# A nanobody against a fungal xylanase

One tyrosine, on a loop of the target, touched all three CDRs of the starting nanobody. That target was endo-1,4-beta-xylanase from Panaeolus cyanescens. All the structures and binding effects that follow were computed, and would need experiments to confirm them.

The target: MQLVSLLITTLLSASASLASPAGSKLVSRASTPNSYGVSNGFYYRWWTDGQGHSNATYTNGPGGSYTVDWTNSQGDLYGGKGWATSSPTRVAHYEGTFQPNGNAYLSLYGLNKSPYGDYRVLESYGTYNPTDYYPILGQVTCDGATYDVIDIIRYPEGLEPIIHQFYSVRNPKLPNGYVEGSIDLACHLAGWASLGLNVEVDTAYWQVVITEGYSSSGYSNITIS

The starting nanobody: EVQLVESGGGLVQAGGSLRLSCAASGRTFDKDIMGWFRQAPGKERTFVARITWLGGDTYYADSVKGRFTISRDNAKNTVYLQMNSLKPEDTAIYYCAALELGGFKPEYNYWGQGTQVTVSS

Backbone model:
């Protein structure tokens, strides 16, 4: 007896309108649209997470300068200038103003090829110091300053492979207002290696002196060289 | 504006194959992790597979290992999911998603509208 029953599945859901942020029609303050490119010889990136609540303006200035001005922004944003391809021997110089109001970072940022993820040399921050929440693995001394080293391991939804976010966190941080410094990345890479953290910079990816914000306000005006 | 558009779904008998496509637009993807997720009727959305855009490193849910293959074509901004040896329990709406590493916390911030896959016994 061979009865093949074709079950006609009724599609009860017209569409799974999942909680994706794309296509919001809510009237909110507009942020500078996400973009990347070259401005006055420097690579730049500007990004918000598309939550529709950001109120942030990114502006490329002359030479290596940029500004980020954000007020009561919701969610995640970053902006900065630097180089379209990374160098593990980069020495980044910066000068300007960093005035966070809430959770914000000023850092040299790039991507890891191995272990997969990113890194930050964190020169200053607002109300959130990541060393308050993650074990300090040791310290490195670079550019006349001491940095606490952490490795934040992330598990994005549905992934088993680990994303590593390595930090050198300046202790003490640069104060709010006027900031200047140099970041010798090779020094941090060597310091991380001495702590057993063998980080390979992904030289195919960009490397920027970056302002980041998360559900906060702030202002930065940074010139890199 | 970033957009992800899935295609290639349909009705297939158990043991059959389908190839899903996810066309990405709105920018050049260069640092993203691209993922496939699925949602069966009455259940929560679950992870299927992901690929790093530039490096091509893959990872799969246990339920699909050896049967599904994720791949990408960087020149076409397109991610694929080759689904072989399909089972009725693979019946779901399949979603493409993108995760950008440049934020404070890596999350899948961009999602497609989904494509229906129905596997009949």

Residues were numbered sequentially along each chain, without an antibody scheme, and every swap was in the binder.

## CDR1 and its aromatic neighbours

The first candidate swapped K to I at position 31 and N to G at position 109, and predicted binding was reduced. K31 had rested against target L111, Y205 and W206, while CDR3's N109 had grazed target W47 and D49. The candidate could not be placed reliably, leaving the cause unclear, and the start remained the working design.

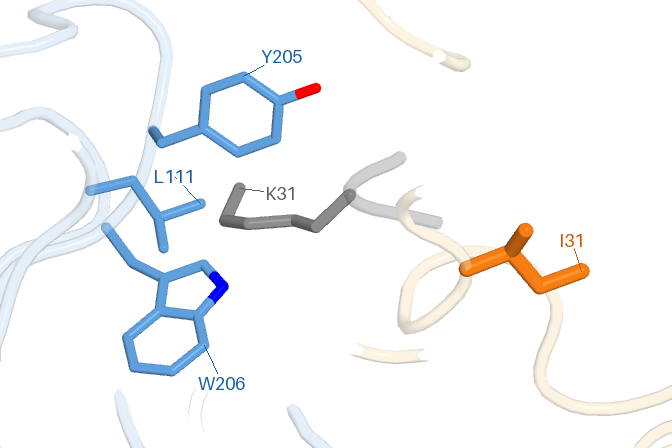
K to I at position 31, laid onto the earlier pose, with the old side chain gray, the new orange, and target L111, Y205 and W206 blue. These views use one predicted model apiece and draw its polar contacts as dashes; some don't hold up in repeat predictions, and the text doesn't count them.

Swapping R to F at position 27 left predicted binding essentially unchanged. The arginine had sat near the like charge of target R45, and the phenylalanine found no lasting partner. Any repulsion was perhaps minor, and the swap was not kept.

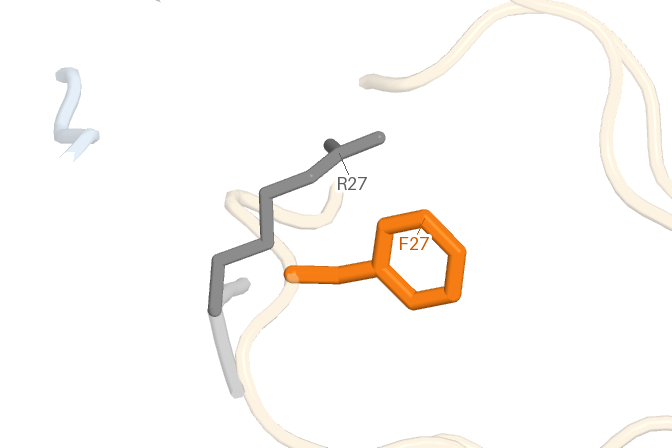
R to F at position 27, with the old binder laid onto the new pose.

K to I at position 31, with I to A at position 33, was predicted to strengthen binding greatly. Position 31 gave up its contacts, and A33 only brushed target Y116, where isoleucine had packed. But the pose shifted, settling binder F29 against target N34, S35 and Y36. A smaller residue at 33 may have allowed that move, though neither swap was tested alone. This became the working design.

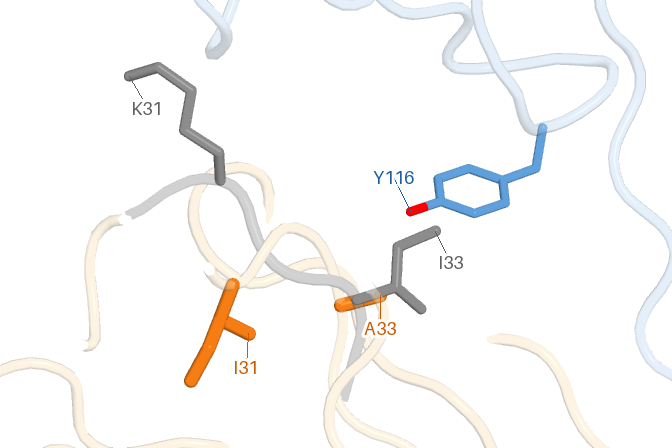
K to I at position 31 and I to A at position 33, with target Y116 and the old binder laid onto the new pose.

## CDR3 across the target's strands

With K to Y at position 105, predicted binding improved. The lysine had hardly reached target D76. The tyrosine hydrogen-bonded to it through the backbone and lay against target R154 and Y214, which probably suited a broad ring better than a flexible chain. The swap was carried forward.

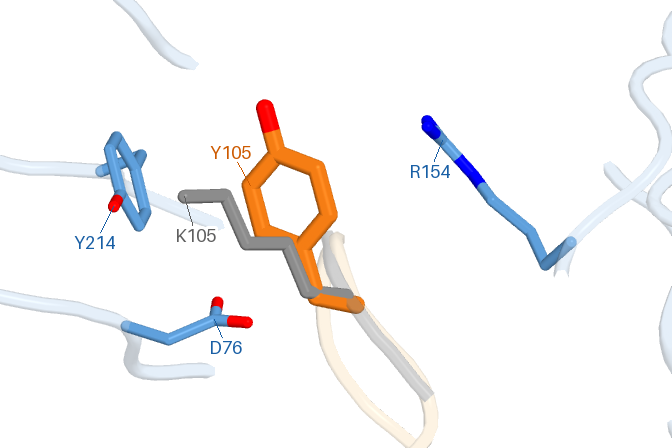
K to Y at position 105, with target D76, R154 and Y214.

L to H at position 101 was predicted to weaken binding sharply. Leucine had nestled among target L111, Y116, G117 and I163, and histidine kept only L111. In this setting, the polar ring apparently surrendered hydrophobic packing without gaining hydrogen bonds of its own. The working design stood.

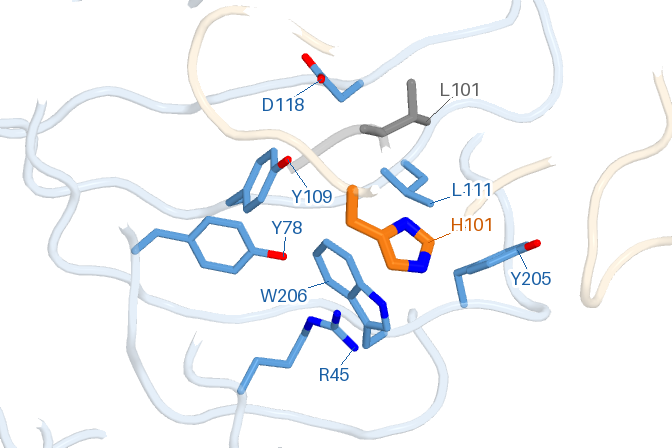
L to H at position 101, with target Y109, L111 and D118.

The next candidate combined G to D at position 103, F to S at position 104 and Y to D at position 108, and predicted binding fell steeply. G103's backbone had bonded to target R120, and Y108 had leaned on target P156 and E157. F104 had filled a site lined by the target's D76, N103, Y105, E212, G213 and Y214. No dependable pose emerged, plausibly because two rings were lost and acids were added near target acids. None of the swaps was kept.

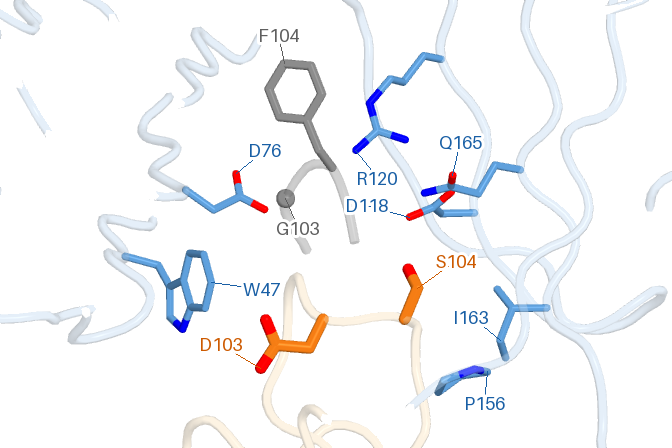
F to S at position 104 and G to D at position 103, laid onto the earlier pose, with target D76, D118 and R120.

Predicted binding was also greatly reduced by F to S at position 104, Y to D at position 105 and P to D at position 106. Beside the two rings, P106 had packed against target R154 and I163. Small polar replacements probably cost the loop both surface and rigidity, but their placement was uncertain. This candidate was dropped.

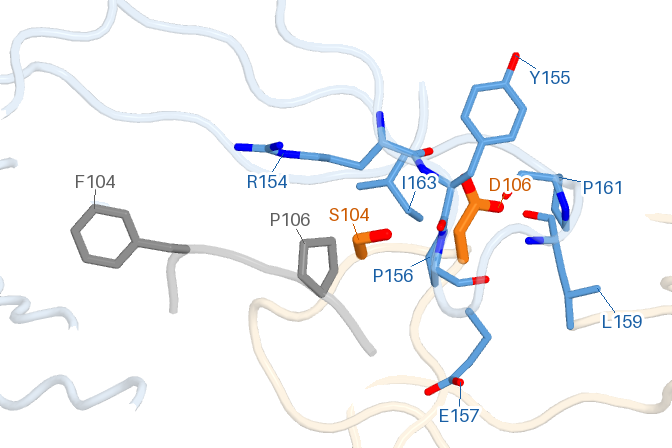
F to S at position 104 and P to D at position 106, laid onto the earlier pose, with target R154, P156 and I163.

A single swap, Y to R at position 108, was predicted to weaken binding severely. Tyrosine had lain against target P156 and E157, whereas arginine turned to target W47 and formed a salt bridge with target D76. Binder F47 and Y59 also lost touch with target P161. The salt bridge seemingly could not repay the looser hold on that target loop, so tyrosine stayed.

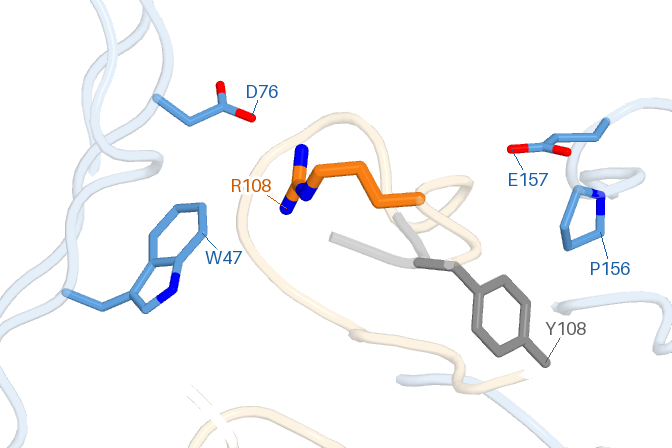
Y to R at position 108, with target W47, D76, P156 and E157.

Together, L to M at position 54, L to I at position 101 and P to N at position 106 left predicted binding much weaker. CDR2's L54 had held target Y205, while L101 and P106 had shared target I163. Without a trustworthy pose, the loss could not be traced to any one swap, and all were discarded.

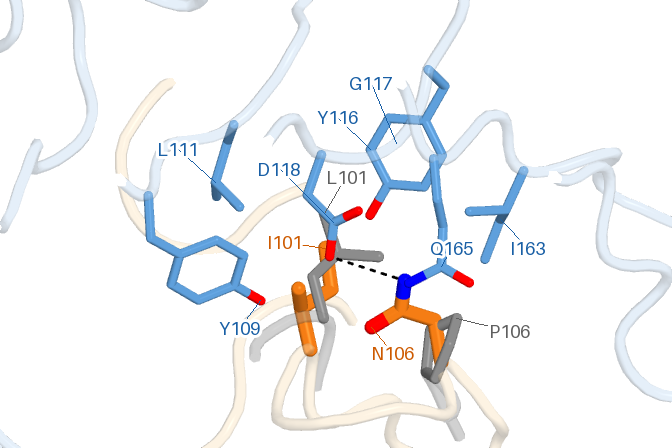
L to I at position 101 and P to N at position 106, with target L111, Y116 and I163.

## Around target Y116 and Y205

A to L at position 33 reduced predicted binding. Leucine pressed on target Y116, which alanine had only skimmed, but binder L99 lost its contact with that ring. The added bulk may have crowded out a useful neighbour. Alanine remained.

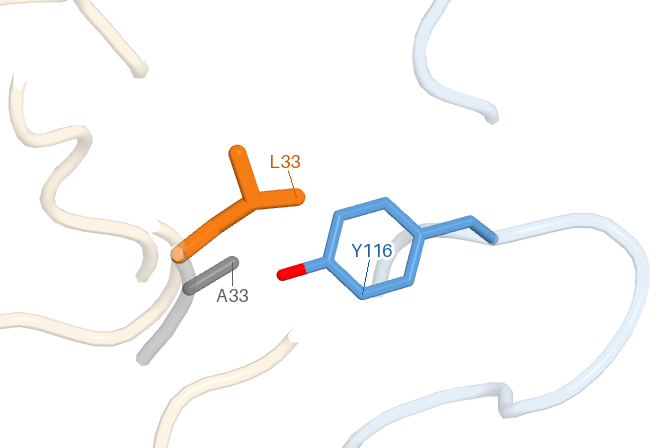
A to L at position 33, with target Y116.

R to F at position 50, L to H at position 101 and N to R at position 109 were jointly predicted to strengthen binding. In CDR2, F50 kept arginine's contact with target Y116 and added target P161. R109 reached target D49 and bonded to its backbone, where asparagine had held nothing steadily.

And the histidine? It lacked leucine's contact with target I163, but this time retained target L111, Y116 and G117 and hydrogen-bonded to target Y116 and D118. Since it had fared badly alone, its fit probably depended on the accompanying swaps. All three entered the working design.

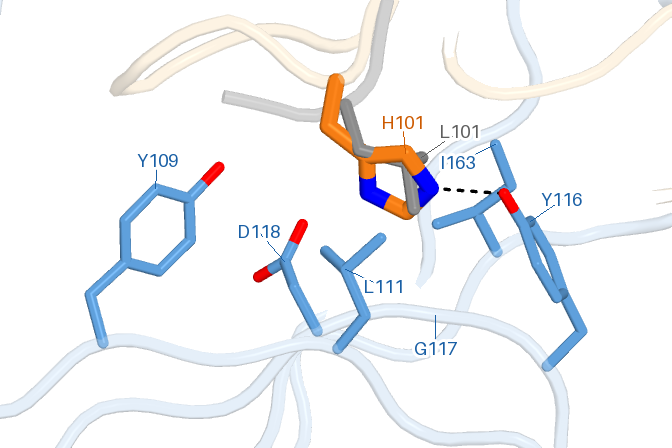
L to H at position 101, with target L111, Y116, G117 and D118.

After L to R at position 54, predicted binding was about the same. Arginine preserved leucine's packing and backbone bond with target Y205, and added hydrogen bonds to target Y43 and the backbone of target A84. It also approached the positive target R45, which may have cancelled those gains. Leucine was retained.

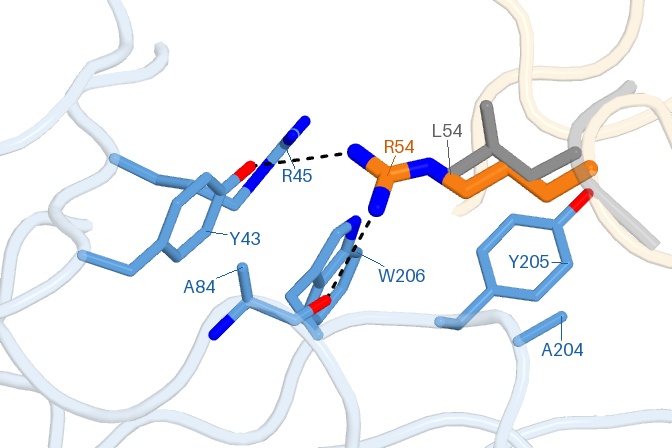
L to R at position 54, with target Y43, R45, A84 and Y205.

## Around target W47 and Y36

E to H at position 100, G to W at position 102 and P to G at position 106 greatly reduced predicted binding. Position 100 traded a hydrogen bond to target W47 for packing. W102 lay against target Y78 and Y109, bonding to the former but losing glycine's backbone bond to the latter. G106 kept little of proline's packing, and binder H101 lost its bond to target D118. The loop's fit was probably disturbed, and the candidate was set aside.

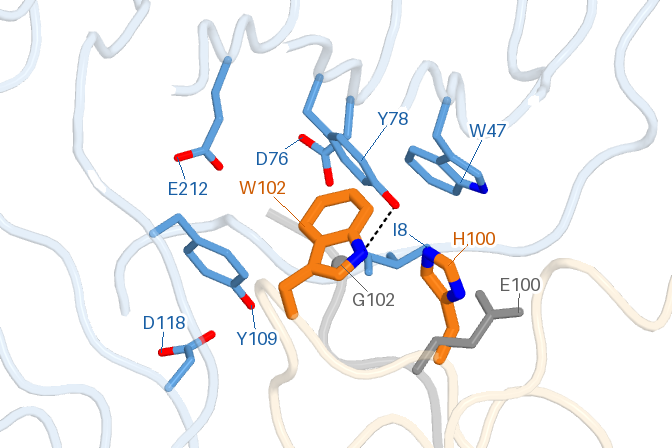
G to W at position 102 and E to H at position 100, with target W47, Y78 and Y109.

F to R at position 29, D to Q at position 57 and Y to K at position 108 were predicted to weaken binding heavily. R29 kept target Y36 but released target N34 and S35. Q57 still touched target K113, without aspartate's salt bridge, and K108 left target P156 and E157 for the backbone of target D49. Any of these losses could have mattered, and the working design stood.

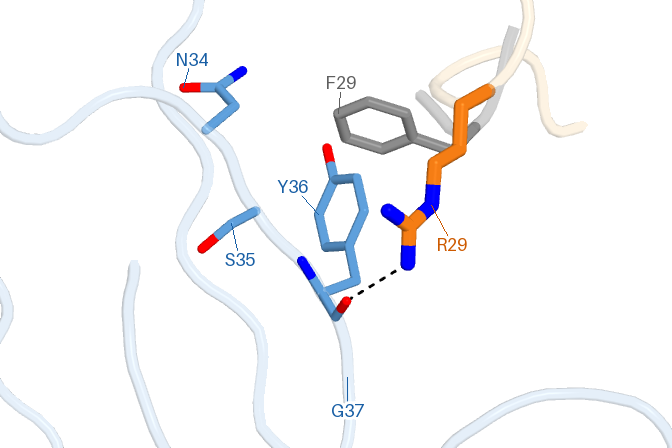
F to R at position 29, with target N34, S35, Y36 and G37.

## The whole interface

The best design carried I31, A33, F50, H101, Y105 and R109, and was predicted to bind far more strongly than the start, with a confidently modelled interface.

Its sequence: EVQLVESGGGLVQAGGSLRLSCAASGRTFDIDAMGWFRQAPGKERTFVAFITWLGGDTYYADSVKGRFTISRDNAKNTVYLQMNSLKPEDTAIYYCAALEHGGFYPEYRYWGQGTQVTVSS

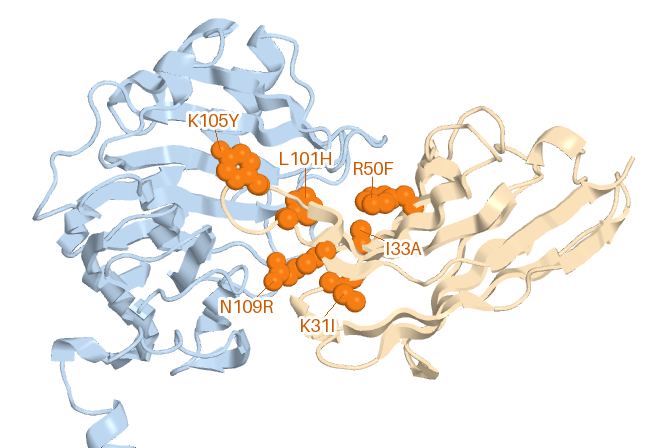
The final complex, with the target pale blue, the binder pale orange and side chains that differ from the start as orange spheres.

So what did this target want? In CDR3, the predictions favored rings: F104 in the site around target E212 and Y214, Y105 and P106 against target R154, and Y108 on target P156. Glycines at 102 and 103 supplied backbone hydrogen bonds. Position 101 suited leucine, or histidine when accompanied by F50 and R109.

Elsewhere, the favored design had aromatic F29 on target Y36, a small residue at 33 and a ring at 50 beside target Y116, leucine at 54 on target Y205, and acidic D57 facing target K113. Many of these preferences came from combined swaps, so their individual weights remained uncertain.

The predictions argued against replacing CDR3's rings with small polar or acidic residues, putting a positive charge at 108, or adding bulk at 33, even where the new side chain made contacts of its own.